# Antibody Fv mutants against Pseudoxanthomonas acyl carrier protein

Target, acyl carrier protein from Pseudoxanthomonas: MNEKDRILDRLRTMLQERFDADPNQVTEETKLSQLGVDSILMADMMIDIESDLDFTFKTLDLPKNPSVGDVVRLIQESMQPAG

Starting Fv, with heavy (HC) and light (LC) chains each numbered sequentially: VH: DVQLQESGPSLVKPSQTLSLTCSVTGDSVAKKIWSWIRKFPGNRLEYMGFVYRRGITFYNPSLKSRISITRDTSKNQYYLDLNSVTTEDTATYYCANRHLEYWGQGTLVTVSA VL: DIVLTQSPATLSVTPGNSVSLSCRASQSVMRSLHWYQQKSHESPRLLIKYAKYLESGIPSRFSGSGSGTDFTLSINSVETEDFGMYFCQQDFLQQYTFGGGTKLEIK

Structure prediction before any mutation:
Amino acid sequence: MNEKDRILDRLRTMLQERFDADPNQVTEETKLSQLGVDSILMADMMIDIESDLDFTFKTLDLPKNPSVGDVVRLIQESMQPAG
Amino acid sequence: DVQLQESGPSLVKPSQTLSLTCSVTGDSVAKKIWSWIRKFPGNRLEYMGFVYRRGITFYNPSLKSRISITRDTSKNQYYLDLNSVTTEDTATYYCANRHLEYWGQGTLVTVSA
Amino acid sequence: DIVLTQSPATLSVTPGNSVSLSCRASQSVMRSLHWYQQKSHESPRLLIKYAKYLESGIPSRFSGSGSGTDFTLSINSVETEDFGMYFCQQDFLQQYTFGGGTKLEIK
Repeated sequence: MNEKDRILDRLRTMLQERFDADPNQVTEETKLSQLGVDSILMADMMIDIESDLDFTFKTLDLPKNPSVGDVVRLIQESMQPAG
Repeated sequence: DVQLQESGPSLVKPSQTLSLTCSVTGDSVAKKIWSWIRKFPGNRLEYMGFVYRRGITFYNPSLKSRISITRDTSKNQYYLDLNSVTTEDTATYYCANRHLEYWGQGTLVTVSA
Repeated sequence: DIVLTQSPATLSVTPGNSVSLSCRASQSVMRSLHWYQQKSHESPRLLIKYAKYLESGIPSRFSGSGSGTDFTLSINSVETEDFGMYFCQQDFLQQYTFGGGTKLEIK
């Protein structure tokens, strides 16, 4: 399983536990707003994402109405070595 | 396995600072989020706060500026300082991870003149 | 602040019988409600996270249900080791509160 799939699976579990999202219906295209995750809930969740996946976000910039894929991209970008 | 152990004084006088240490084995203080909780006489539990990397903290508003939670990653320890204590701060103090899955044994701190 | 009200305060049961413990939140905590057991002279032990997910190592006779404001911990066929205090705890939006507890005791 590649890094992207592992990240997506971990996000699916977190979204299932916290927001009762069906992991079989959560894709990269899924909007967080469709799952009941607003900007305040997302900001709170990002602290847990860092701890769970053992990394540090390089930036917290997400587009308006972010998708699960947007979060995966931000995580992957933040896991890459700076140099 | 993750293990947490509280240490510090069992008796503190009113108006002094209560200071406790949590020693962590089996996980990293540097990389995770770590909490303090207390249990008052009468079985009431109160979440006190957490500390995380980059100086990020959360403190229960009921404790306002009296509380400070810090860490020493070289010792794999984190700390509770509670200023200006009164007898109402008498409680058993626990360290735990953020989601309260792993708890220390607890240490009773009595605030008495 | 979000207040968690547990009922009953004390529940007496004969081993082998089943019980349900209630936790009600003053406002919705969605699914961010967790259940703990604390026996005398022990630290709290996580039983159920996010209303219904059983923590590893916890016997299957424990189960949880609910969302929003109404939550239930069920113990099917109570065993003698189950007597003690039970607390609910919520951490919705980093607002951490505990219920007042239910004491489960032998009838």

All structures and outcomes here came from computational prediction, and none was measured in an experiment.

## HC R98E and LC Y53R

This mutant scored far below the starting baseline. HC Arg98 in CDR-H3 had formed salt bridges with target Asp44 and Asp48, while LC Tyr53 in CDR-L2 had rested against target Gln16 and Glu17. No reliable pose emerged. Glutamate facing aspartates was probably repulsive, although the LC mutation may have contributed.

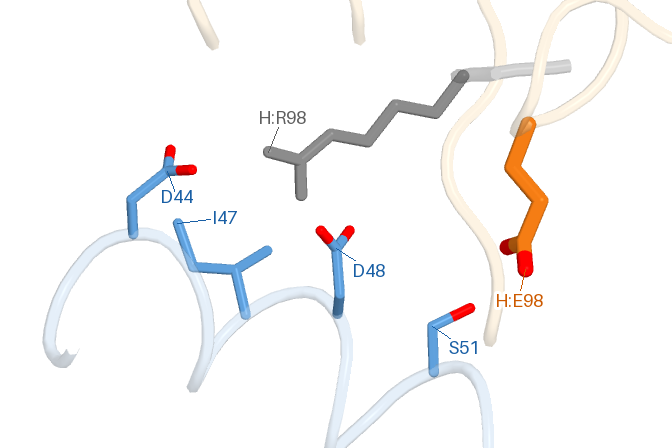
HC R98E overlaid on the baseline pose near target Asp44 and Asp48, with the old side chain gray, the new orange and target residues blue. These views use one predicted model apiece and draw its polar contacts as dashes; some don't hold up in repeat predictions, and the text doesn't count them.

## HC R53K

Predicted affinity rose, making this mutant the baseline. Lysine at this CDR-H2 position kept arginine's hydrogen bonds to target Thr56 and the Phe55 backbone, so the contacts did not explain the gain.

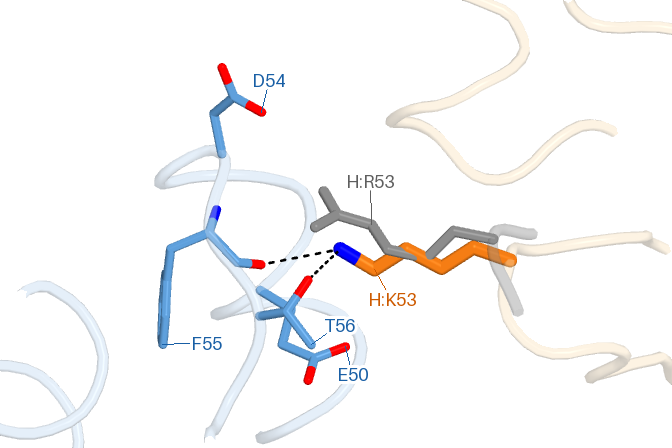
HC R53K beside target Glu50, Phe55 and Thr56.

## LC M30R and LC L93I

The pair scored above the baseline and was carried forward. In CDR-L1, Met30 had touched target Phe19 and Leu41. Arg30 kept the Phe19 contact and hydrogen-bonded to the backbone of target Phe19, Leu35 and Gly36, which may have driven the gain. In CDR-L3, Ile93 lost leucine's packing against target Ile40 and Leu41. LC Arg31 gained a salt bridge to target Asp20, while LC Lys49 and Lys52 lost theirs to Glu17 and Asp20, respectively.

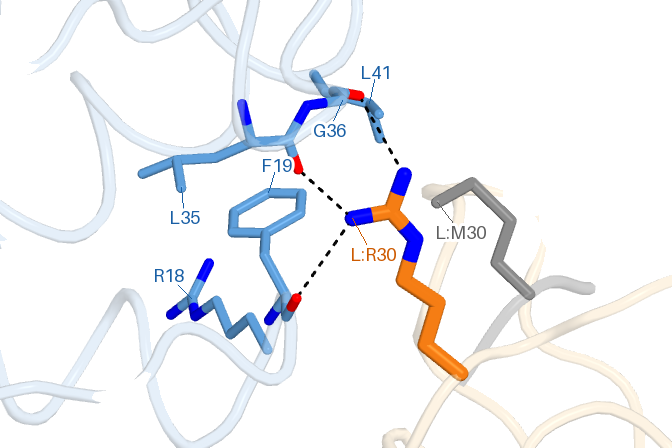
LC M30R among target Phe19, Leu35, Gly36 and Leu41.

## HC R98H

Predicted affinity fell sharply. Histidine offered a hydrogen bond to target Asp48 in place of arginine's salt bridges to Asp44 and Asp48, and neighbouring HC His99 lost its own bond to Asp48. Shorter and mostly neutral, histidine seemed a poor match for this acidic helix.

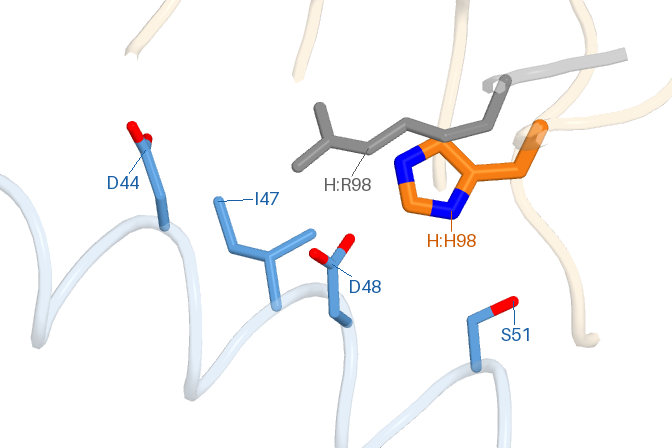
HC R98H facing target Asp44 and Asp48.

## HC K53R and LC R30M

Restoring these starting residues gave a mutant that scored below the baseline. HC Arg53 made the same hydrogen bonds as lysine, while LC Met30 touched target Phe19 but could not bond to the loop backbone. Either reversion, or both, could have caused the drop.

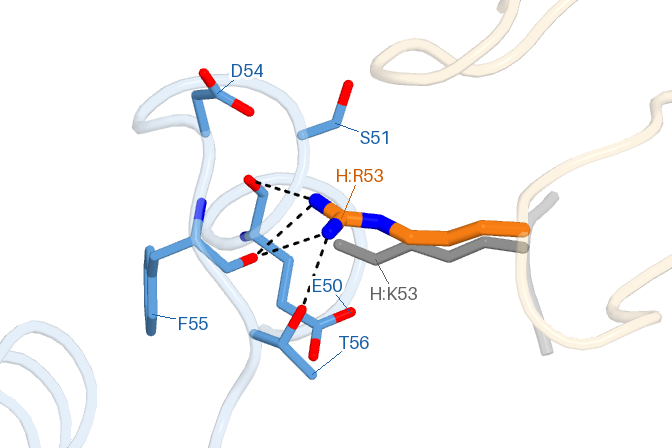
HC K53R near target Glu50, Phe55 and Thr56.

## LC R31Y and LC K52R

With these mutations predicted affinity rose, and both entered the baseline. Tyr31 in CDR-L1 traded arginine's salt bridge with target Asp20 for a hydrogen bond and spread its packing across Arg18, Phe19 and Asp20. In CDR-L2, where Lys52 had lacked a stable contact, Arg52 formed a salt bridge to Asp20 and hydrogen-bonded to the target backbone at Gln16 and Glu17. The pair apparently added aromatic packing while keeping Asp20 paired with a positive charge.

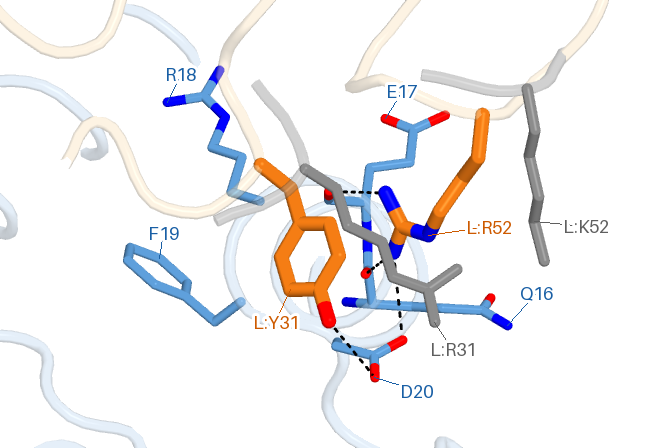
LC R31Y and K52R along target Gln16 to Asp20.

## HC I33Y and LC K49F

The mutant scored far below the baseline and yielded no dependable pose. HC Ile33 in CDR-H1 had sat against target Ile47 and Ser51, whereas framework residue LC Lys49 had only grazed target Glu17. An aromatic ring may have crowded either site.

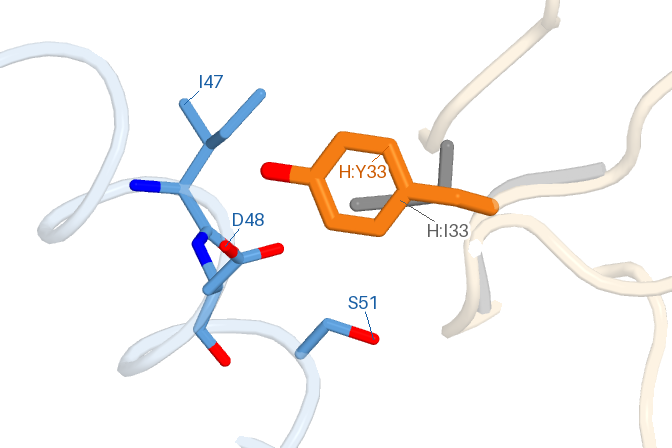
HC I33Y overlaid on the baseline pose beside target Ile47 and Ser51.

## LC Y53H and LC F92L

Predicted affinity fell. His53 still touched target Glu17, and Leu92 in CDR-L3 still touched target Leu41, but the smaller side chains may have covered them less well. Elsewhere, LC Arg52 lost its bond to the target's Glu17 backbone and HC His99 its packing on Asp48, although LC Tyr50 gained a hydrogen bond to Arg18.

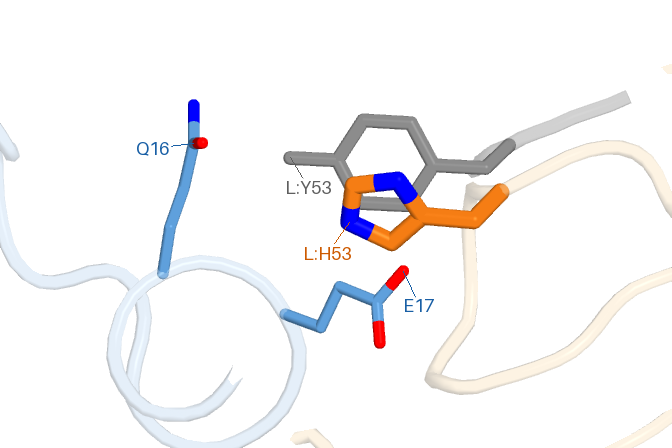
LC Y53H next to target Gln16 and Glu17.

## LC Y31E

This mutant scored below the baseline. Glutamate still lay against target Arg18, Phe19 and Asp20, but replaced tyrosine's hydrogen bond to Asp20 with a nearby negative charge, a likely source of repulsion. LC Arg52 also lost its bond to the target's Gln16 backbone.

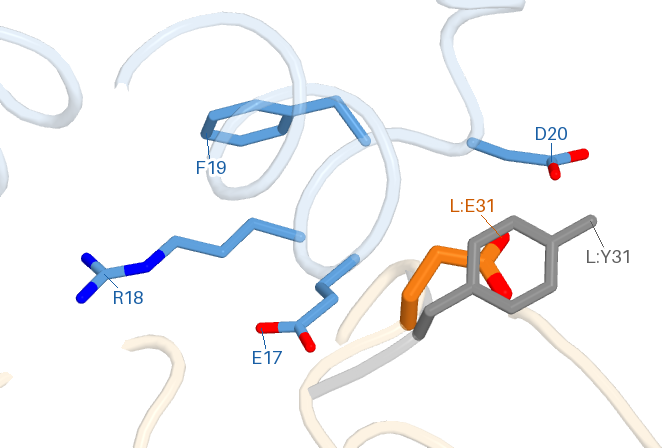
LC Y31E against target Arg18, Phe19 and Asp20.

## HC K53T and LC S32E

A large fall in predicted affinity followed. HC Lys53 had packed against target Glu50 and bonded to Thr56 and the Phe55 backbone; threonine, probably too short, made no lasting contact. LC Glu32 formed a salt bridge to target Arg18 where serine had been unengaged, yet LC Arg30 lost its bond to the target's Gly36 backbone. The new bridge did not offset the combined losses.

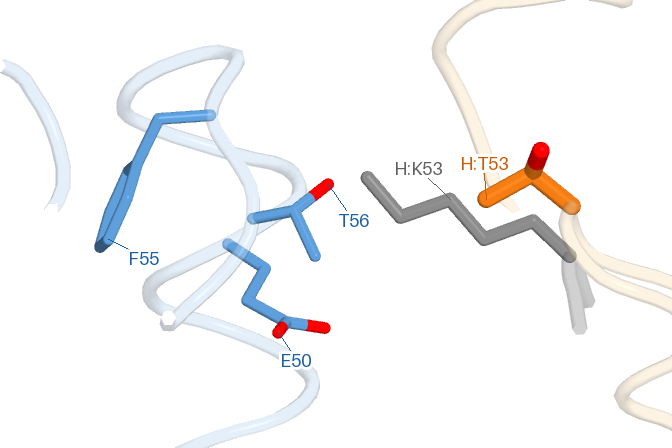
HC K53T near target Glu50, Phe55 and Thr56.

## HC R98Y

Tyrosine here scored far below the baseline. It packed against target Asp48 but could not replace the salt bridges to Asp44 and Asp48. Together with the histidine and glutamate mutants, this suggested that the position needed positive charge and reach.

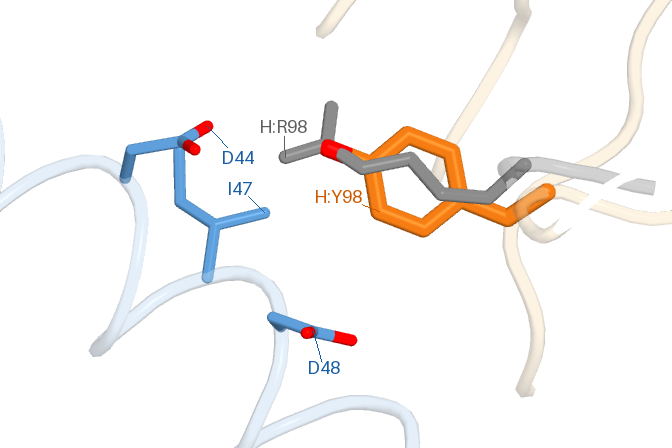
HC R98Y facing target Asp44, Ile47 and Asp48.

## HC I33F and LC K49W

Predicted affinity fell steeply, and the complex could not be modelled with confidence. Rings again replaced HC Ile33, beside target Ile47 and Ser51, and LC Lys49, near target Glu17. Crowding remained plausible, but its source was unresolved because the positions again changed together.

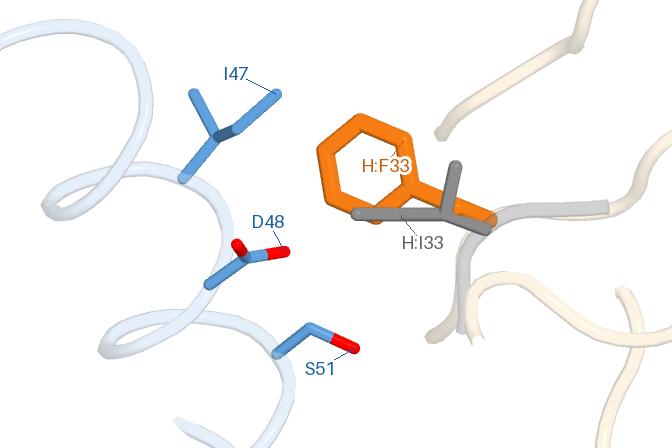
HC I33F overlaid on the baseline pose near target Ile47 and Ser51.

## HC I33R and LC Q94H

The mutant scored about level with the baseline and was not kept. HC Arg33 retained contact with target Ile47, gave up Ser51 and formed salt bridges with Asp44 and Asp48. LC His94 hydrogen-bonded to target Asp44, which glutamine had only brushed. These gains were perhaps cancelled as HC Tyr52 lost packing against target Glu50 and Ser51, and HC Lys53 against Glu50.

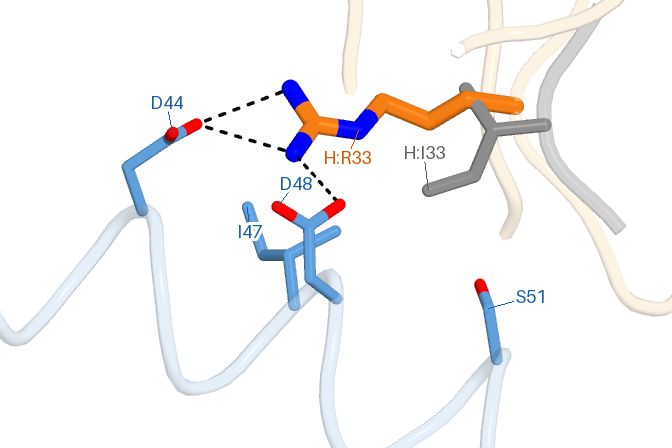
HC I33R among target Asp44, Ile47, Asp48 and Ser51.

## HC K53R and LC Y50Q

This combination scored far below the baseline. HC Arg53 kept lysine's hydrogen bonds but not its packing against target Glu50. LC Gln50 still touched target Glu17 and Arg18, but LC Tyr31 lost contact with Arg18 and Phe19. The Tyr50 ring may have supported Tyr31, though arginine at HC 53 had already fared worse than lysine on its own.

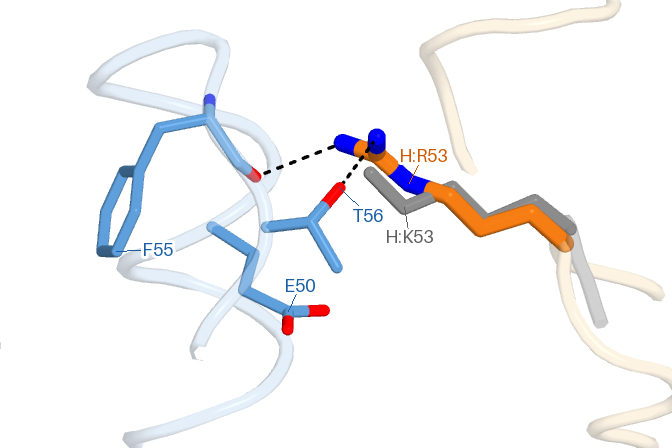
HC K53R beside target Glu50, Phe55 and Thr56.

## LC R52G

Predicted affinity fell a long way. Glycine removed the salt bridge to target Asp20 and the hydrogen bonds to the Gln16 and Glu17 backbone. LC Lys49 regained a salt bridge to target Glu17, apparently too little to compensate. As a lone mutation, this pointed to Arg52 as an anchor.

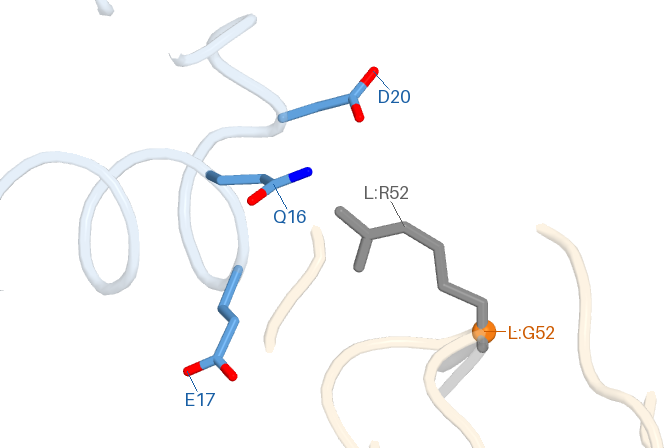
LC R52G near target Gln16, Glu17 and Asp20.

## Final design

The best design carried HC R53K with LC M30R, R31Y, K52R and L93I. It scored far above the start, and its interface was predicted with confidence.

Final sequence: VH: DVQLQESGPSLVKPSQTLSLTCSVTGDSVAKKIWSWIRKFPGNRLEYMGFVYKRGITFYNPSLKSRISITRDTSKNQYYLDLNSVTTEDTATYYCANRHLEYWGQGTLVTVSA VL: DIVLTQSPATLSVTPGNSVSLSCRASQSVRYSLHWYQQKSHESPRLLIKYARYLESGIPSRFSGSGSGTDFTLSINSVETEDFGMYFCQQDFIQQYTFGGGTKLEIK

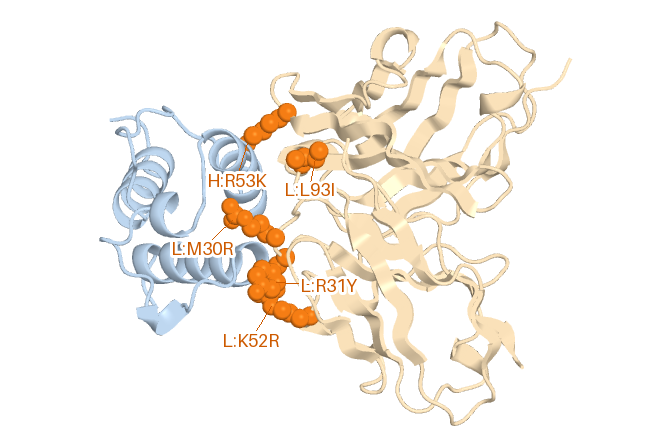
The final complex, with the target pale blue, the Fv pale orange and side chains that differ from the start as orange spheres.

## What the predictions favored

On this acidic target, the predictions favored long, positive side chains in specific places: HC Arg98 at target Asp44 and Asp48, LC Arg52 at Asp20 and the nearby backbone, and HC Lys53 at Phe55 and Thr56. LC Arg30, introduced alongside L93I, reached the target's Gly36 backbone. HC Lys31 and Arg54 paired with target Asp54 and Glu50 but were never varied.

Aromatic packing accompanied these charges, with LC Tyr31, Tyr50 and Tyr53 covering target Glu17 to Asp20 and LC Phe92 meeting Leu41, although only Tyr31 was tested alone. The predictions argued against glutamate facing target aspartates, losing the charge at HC 98, shortening LC 52 or HC 53, and placing rings at HC 33 and LC 49 together. New salt bridges brought no predicted gain when they came with the loss of existing hydrogen bonds or packing in the HC CDR-H2 loop.